An acidic protein surface poses a chemical problem: its carboxylates are comfortable in water, and a binder that covers them must repay the hydration they lose. This site on a bacterial antibiotic biosynthesis monooxygenase presented several of them across a helix and nearby loops, beside a short strand. All structures and binding outcomes described here were inferred by computation rather than observed.

Target sequence: MDIYHVWCNLKPGVDDTEFADSAHAYLQHLCEEGSLANYRLTRRKLGLGHPNLPEWNILLEFEDMTQMDQAFSSVASRADPVESFHYAVNSKVQDVFFALYRDFPDAFRERGEERF

Starting antibody Fv: VH: EVQLLESGGGLVQPGGSLRLSCAASGFTFSSFRMSWVRQAPGKGLEWVSSIWGDGIDTYYADSVKGRFTISRDNSKNTLYLQMNSLRAEDTAVYYCARHPYLYGSSSEREAVWGQGTTVTVSS VL: QAVLTQPASLSASPGASASLTCTLRSGIRVSYYIIYWYQQKPGSPPQYLLRYKSDSNKQQGSGVPSRFSGSKDASANAGILLISGLQSEDEADYYCMIVHNDSWVFGGGTKLTVL

In silico complex, binder last:
């Protein structure tokens, strides 16, 4: 599983439940279209954690890099209504950054006597 | 209890117009993607159109683009389908359907269908 | 080619199992999609049965007996609806559906006969 982490804060004045509904609608649509395996929408609890971490963390799970490449191609289409879903979420957030992770162990490092 | 009730079907001549309504109750209507699905006599299910919760994003089957308009009034919990330039091929039972909200409560994660309203296009 | 292909009919005996297939066309991978399943009895609207993405991402419709289950056959590029312990009331039309290109795409439906 390849896991894309998104961190973000809401823009001033954005309602958190309105943002969550927009994010769930968009991400559910990606799952249904076969562009995303699963996702989690999570919010920082009790202010715990590194002070530079934004309030929201969204985990995007892809079965493989092929699915992720298709998802990015679909989002990049200027003639596709999917772009308006992306805007409906992106217009509500600020301080956005991303990192790609993957499940461990993986094909390059397996359990057993031989390590990759 | 979640309910969807379609109305506005009837007999209409080719080239005519008809407006279908779907009254929704028992759930937060504005949170849900809604669709129209039709079934011609003796045939399978055919998706017609979808509209997202805020009423902005709309989608249409190629067979109805330019002739049908989906809309919703969230203050009245009502979904609409305006059908113009009707053809004999549009003869069907028209169903209103609520798309599941997969990250909602257990009742919200289910697809829900109305009972349907019949449209007959005949001279 | 149709996006989803279902056999037009299937027959099975009471108490047996029926395996209803929903095959995706070449170029789209069943592993990526949520497969929705609906039952329709004569004179009635469709009823939601279940959806299946994976064993960790599936949902049974409210009131749908546990003898109905979803799965996938990746080698056949197909979604599967399994009905075990067939009863006469399971005689119906069965439709699969995916969301594809912002559209709901239905299969042609399978008429299940319980003999």
């Amino acid at each position: 599983m390849d896991i894309y982490h998104v961190w973000c804060n809401l823009k001033p004045g954005v309602d958190d439940t309105e943002f969550a509904d927009s994010a769930h609608a968009y991400l559910q649509h990606l799952c249904e279209e076969g562009s995303l395996a699963n996702y989690r929408l999570t919010r920082r609890k009790l202010g715990l954690g590194h002070p530079n971490l934004p309030e929201w963390n969204i985990l995007l799970e892809f079965e493989d890099m092929t699915q992720m490449d298709q998802a990015f191609s679909s989002v990049a289409s200027r003639a596709d209504p999917v772009e308006s879903f992306h805007y409906a979420v992106n217009s509500k957030v600020q301080d956005v950054f991303f990192a790609l992770y993957r499940d461990f162990p993986d094909a390059f490092r397996e359990r057993g006597e031989e390590r990759f | 209890e979640v309910q969807l009730l379609e109305s506005g079907g009837g007999l209409v001549q080719p080239g005519g117009s008809l407006r279908l309504s779907c009254a929704a109750s028992g759930f937060t209507f504005s949170s849900f993607r809604m669709s129209w699905v039709r079934q011609a006599p003796g045939k399978g299910l055919e998706w017609v159109s979808s509209i997202w919760g805020d009423g902005i994003d709309t989608y249409y089957a190629d067979s109805v683009k330019g002739r049908f308009t989906i809309s919703r009034d969230n203050s009245k919990n009502t979904l609409y389908l305006q059908m113009n330039s009707l053809r004999a091929e549009d003869t069907a039972v028209y169903y209103c359907a609520r798309h599941p909200y997969l990250y909602g409560s257990s009742s919200e994660r289910e697809a829900v269908w109305g009972q349907g309203t019949t449209v007959t296009v005949s001279s | 080619q149709a996006v989803l292909t279902q056999p037009a009919s299937l027959s099975a005996s009471p108490g047996a199992s029926a395996s209803l297939t929903c095959t995706l066309r070449s170029g789209i991978r069943v592993s990526y999609y949520i497969i929705y399943w609906y039952q329709q009895k004569p004179g009635s609207p469709p009823q939601y049965l279940l959806r299946y993405k994976s064993d960790s991402n599936k949902q049974q419709g409210s009131g749908v007996p546990s003898r109905f289950s979803g799965s996938k056959d990746a080698s056949a590029n197909a979604g599967i609806l399994l009905i075990s312990g067939l009863q006469s009331e399971d005689e119906a039309d069965y439709y699969c559906m995916i969301v594809h290109n912002d559209s709901w795409v239905f299969g042609g439906g399978t008429k299940l006969t319980v003999l």

Residues were numbered sequentially along each chain, without an antibody numbering scheme. In the starting model, target Glu32 formed a salt bridge with heavy-chain Arg33 and hydrogen bonds with heavy-chain His99 and light-chain Tyr36. The third heavy-chain loop lay across target His24, Gln28 and Tyr39, while the first light-chain loop reached from target Glu33 to Glu63 and Asp64. Each mutant was built on the best design so far, the template, and its substitutions were carried forward only if predicted binding improved.

The first mutant, with glycine in place of light-chain Ser31 and arginine in place of light-chain Tyr32, was predicted to reduce affinity. Arginine formed salt bridges with target Glu63 and Asp64, but the serine's hydrogen bond to Glu63 and the tyrosine's packing against it disappeared. Those losses, or glycine's flexibility, may have outweighed the charge pairing.

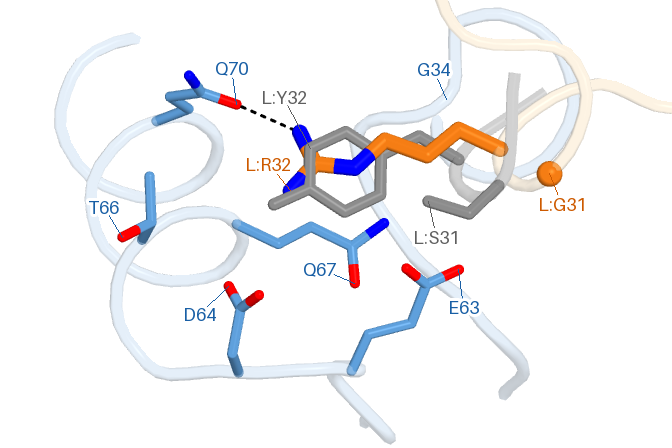
Light-chain Gly31 and Arg32 near target Glu63 and Asp64, with old side chains gray, new ones orange and target residues blue. Dashes in these pictures mark polar contacts in a single prediction; a bond that most other predictions lack is treated as absent in the text.

According to the model, tyrosine in place of heavy-chain Trp52, with asparagine and histidine in place of light-chain Ser31 and Tyr32, decreased binding. The smaller heavy-chain ring still met target Ala25 but no longer His29. The light-chain histidine held target Gly34, but the hydrogen bonds to Glu63, Asp64 and Gln67 were gone. Either region could have been responsible.

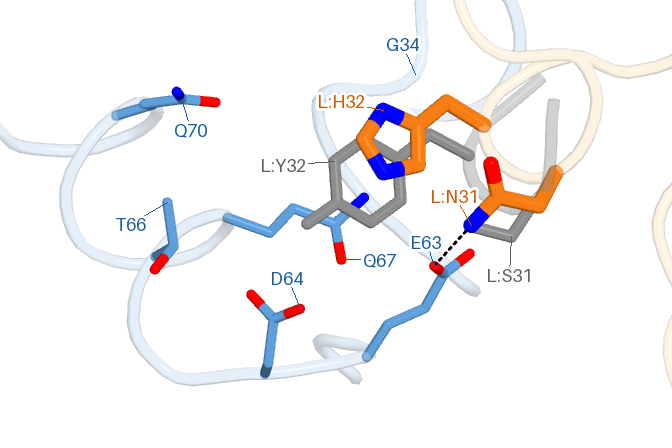
Light-chain Asn31 and His32 near target Gly34, Glu63 and Asp64.

Threonine in place of heavy-chain Asp57 was predicted to improve binding, and this mutant became the template. The aspartate had no lasting partner, whereas threonine rested against target His86, as heavy-chain Trp52 now did too. Removing a negative charge near an acidic target, while adding a methyl group for packing, plausibly helped.

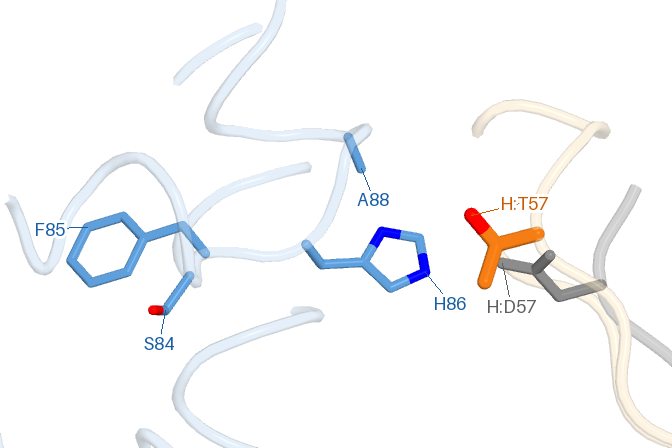
Threonine in place of heavy-chain Asp57, near target Phe85 and His86.

Next, asparagine in place of both heavy-chain Tyr103 and light-chain Tyr33 lowered predicted binding. The heavy-chain asparagine hydrogen-bonded to target Tyr39 but lost the ring's packing there. The light-chain asparagine only grazed target Glu33 and Gly34, giving up a hydrogen bond to the Glu33 backbone. Short amides seemed poor replacements for at least one ring.

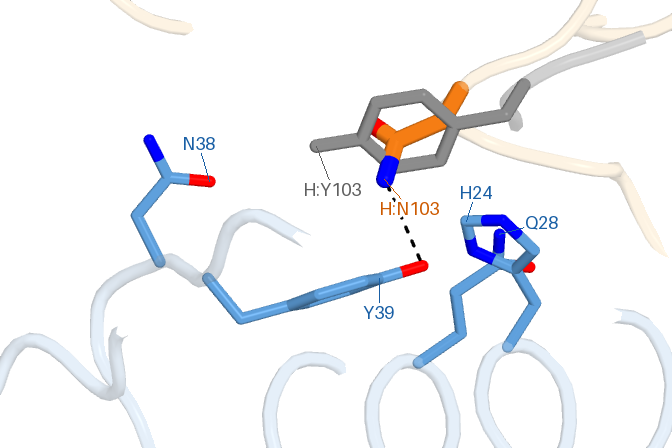
Asparagine in place of heavy-chain Tyr103, near target His24 and Tyr39.

What arginine in place of both light-chain Tyr32 and Tyr33 did to modelled binding was strengthen it, giving a new template. Arg32 exchanged some aromatic packing for salt bridges with target Glu63 and Asp64, while its neighbour preserved the hydrogen bond to the target Glu33 backbone. The same bridges had appeared in the first mutant, so their value apparently depended on context, perhaps the retained light-chain Ser31 or the second positive charge.

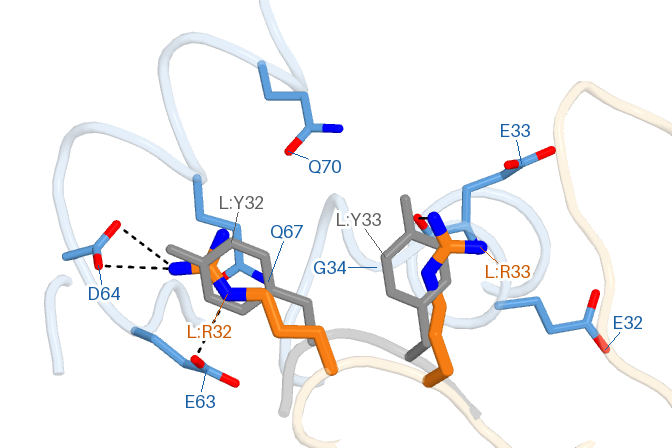
Light-chain Arg32 and Arg33 near target Glu33, Glu63 and Asp64.

With arginine in place of light-chain Val99, the complex was predicted to form less readily. Valine had simply leaned against target Glu32. Arginine added a salt bridge there and a hydrogen bond to target His29, but heavy-chain Pro100 lost its backbone bond to target Gln28. Because Glu32 already had polar partners, another bulky cation may have crowded the site.

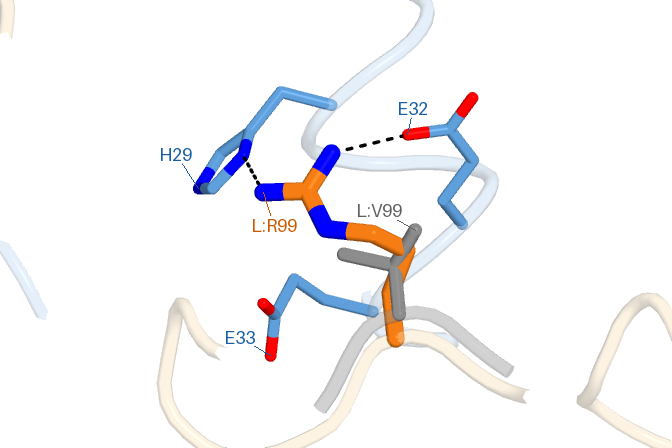
Arginine in place of light-chain Val99, near target His29 and Glu32.

Methionine in place of heavy-chain Leu102, with tyrosine and phenylalanine in place of light-chain Arg33 and His100, was computed to be affinity-reducing. Methionine extended its packing from target Gln28 to Cys31 and Tyr39, tyrosine kept arginine's contacts with target Glu33, and phenylalanine lost only a glancing touch. These contacts did not explain the decline.

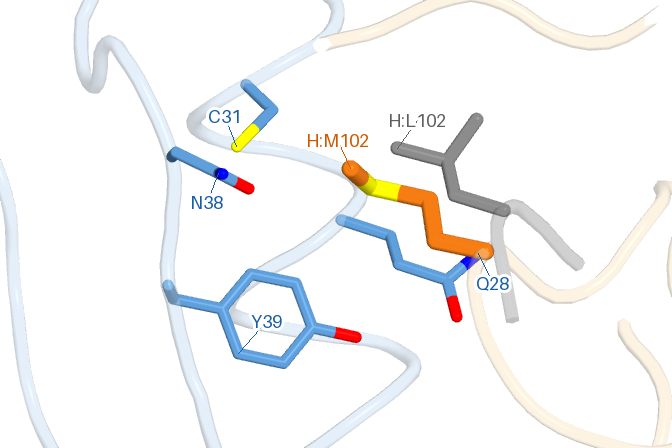
Methionine in place of heavy-chain Leu102, near target Gln28, Cys31 and Tyr39.

In the structural model, arginine in place of light-chain Lys53 left binding essentially unaffected, so the template stayed. Lysine's hydrogen bond to the target Ala37 backbone gave way to packing against that residue and a salt bridge with target Glu63, apparently an even trade.

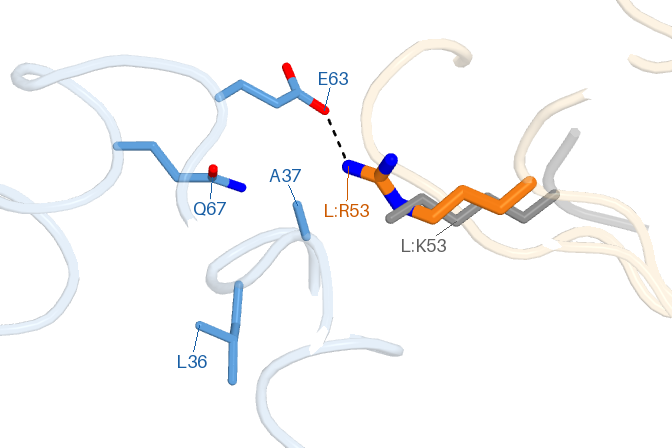
Arginine in place of light-chain Lys53, near target Ala37 and Glu63.

Leucine in place of heavy-chain Tyr101, with tyrosine and arginine in place of light-chain Arg32 and Lys53, made little difference to predicted binding. Leucine lost the contact with target His24. The restored tyrosine offered packing and hydrogen bonds instead of salt bridges to target Glu63 and Asp64, while Arg53 paired with Glu63, perhaps compensating.

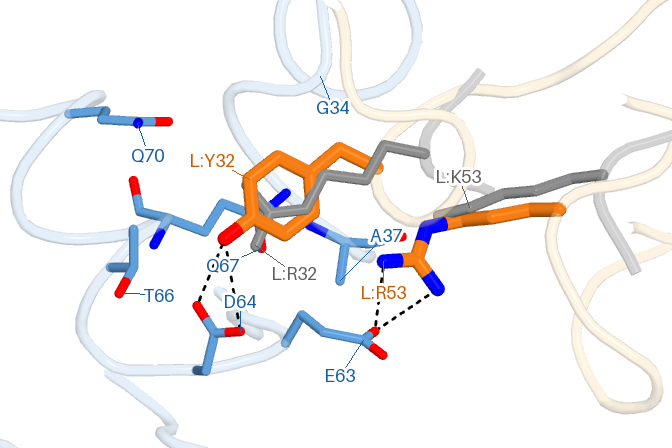
Light-chain Tyr32 and Arg53 near target Ala37, Glu63 and Asp64.

Glycine in place of light-chain Asp102 kept predicted binding steady. It removed a negative charge beside target Glu33 and preserved the backbone hydrogen bond to that residue, but sacrificed contacts with target His29. Relief from repulsion may have just balanced that loss.

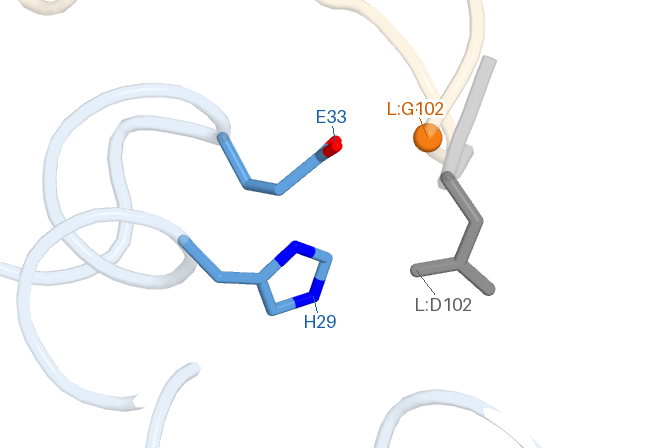
Glycine in place of light-chain Asp102, near target His29 and Glu33.

The expected effect of methionine in place of light-chain Val99 was to leave binding much as it was. The longer side chain reached beyond target Glu32 to His29 and Glu33 without evident benefit. This position seemed to tolerate extra nonpolar bulk better than it had tolerated arginine.

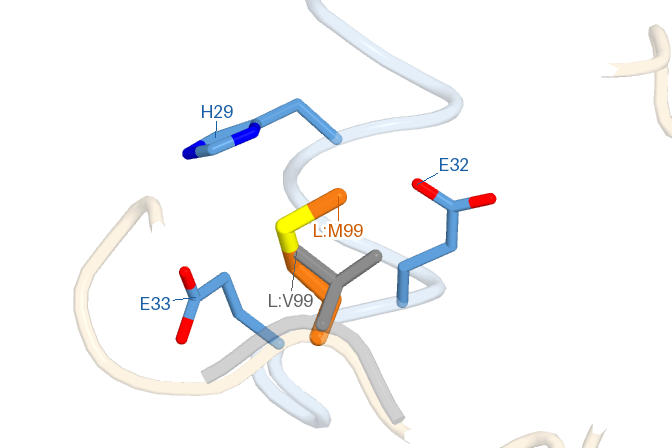
Methionine in place of light-chain Val99, near target His29, Glu32 and Glu33.

With leucine in place of heavy-chain Tyr101, and arginine and glycine in place of light-chain Lys53 and Asp102, the modelled complex formed more readily, and this mutant became the template. Arg53 bridged to target Glu63, this time with light-chain Arg32 retained, and glycine removed the like charge beside target Glu33. Leucine left target His24 and merely brushed Gln28. Both light-chain substitutions had been neutral alone, so small benefits may have accumulated, although leucine's share was never isolated.

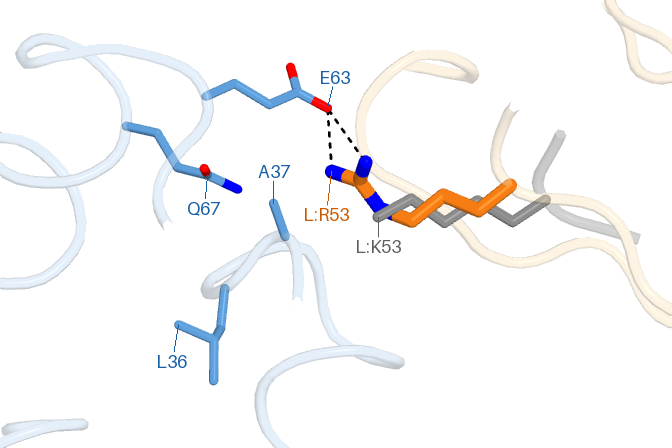
Arginine in place of light-chain Lys53, with target Leu36, Ala37, Glu63 and Gln67.

Glutamine in place of light-chain Trp104 was predicted to be an affinity-neutral change. Neither side chain made a persistent contact with the target, which fitted that result.

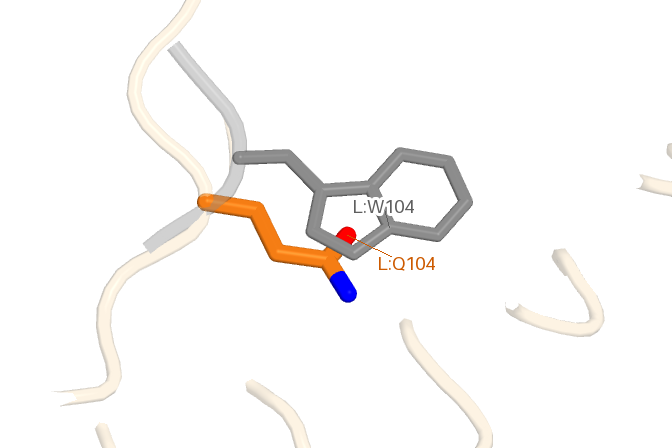
Glutamine in place of light-chain Trp104, with no target residue near enough to show.

According to the model, glutamine and alanine in place of light-chain Arg29 and Arg33 left binding about the same. Arg29 had no stable partner in this template. Alanine gave up the contacts with target Glu33, and light-chain Arg32 traded its bridge to target Glu63 for a hydrogen bond to Gln70. The two replaced arginines thus appeared dispensable in this setting.

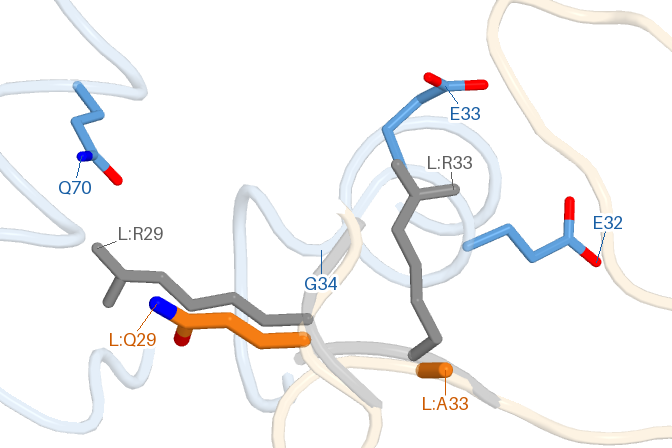
Light-chain Gln29 and Ala33 with target Glu33, Gly34 and Gln70.

Phenylalanine and lysine in place of light-chain Arg32 and Arg53 were computed to impair binding. Phenylalanine touched only target Gly34, and lysine turned to the backbone of target Leu36 and Ala37. Neither position now paired with target Glu63 or Asp64, a likely reason for the decline.

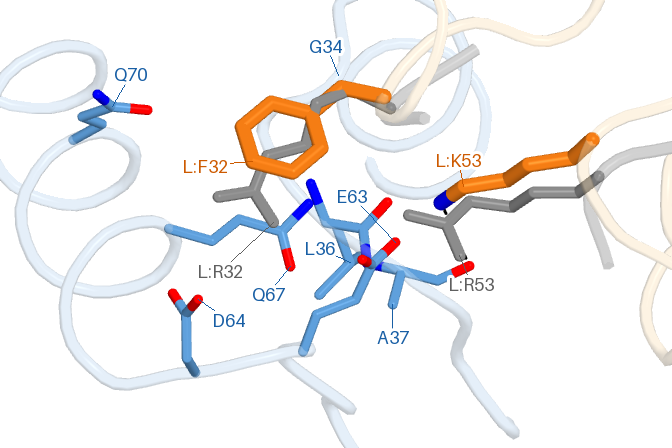
Light-chain Phe32 and Lys53 near target Gly34, Ala37, Glu63 and Asp64.

The best design was therefore the last template, predicted to bind far better than the starting antibody. It carried heavy-chain Thr57 and Leu101 with light-chain Arg32, Arg33, Arg53 and Gly102.

Final sequence: VH: EVQLLESGGGLVQPGGSLRLSCAASGFTFSSFRMSWVRQAPGKGLEWVSSIWGDGITTYYADSVKGRFTISRDNSKNTLYLQMNSLRAEDTAVYYCARHPLLYGSSSEREAVWGQGTTVTVSS VL: QAVLTQPASLSASPGASASLTCTLRSGIRVSRRIIYWYQQKPGSPPQYLLRYRSDSNKQQGSGVPSRFSGSKDASANAGILLISGLQSEDEADYYCMIVHNGSWVFGGGTKLTVL

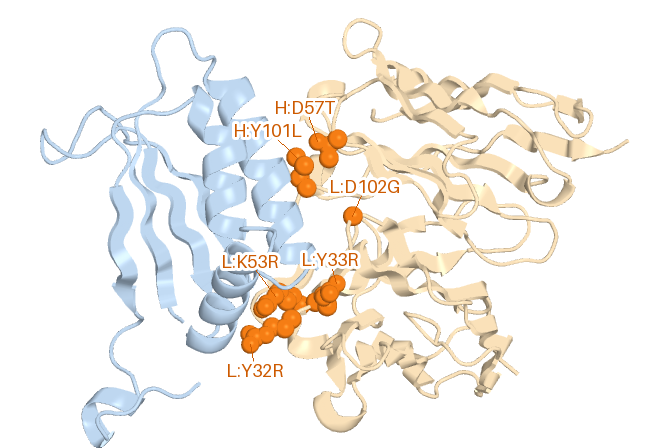
The whole final complex, with the target pale blue, the antibody pale orange and side chains that differ from the start as orange spheres.

Overall, the predictions favored designs that preserved the polar core, although its side chains were never varied: heavy-chain Arg33 and His99 and light-chain Tyr36 around target Glu32. Beside it, the backbone of heavy-chain Pro100 and Leu102 held target Gln28. Large aromatics at heavy-chain 52 and 103 looked worth keeping, though each was replaced only alongside other substitutions.

Around that core, the predictions favored arginines at light-chain 32 and 53 facing the target Glu63 and Asp64 patch, neutral threonine at heavy-chain 57 and, in combination, glycine at light-chain 102 beside target Glu33. Light-chain 99 was best left nonpolar. The predictions argued against adding arginine there next to the already partnered target Glu32, stripping the acidic patch of its polar partners, or assuming that every new salt bridge would pay for itself.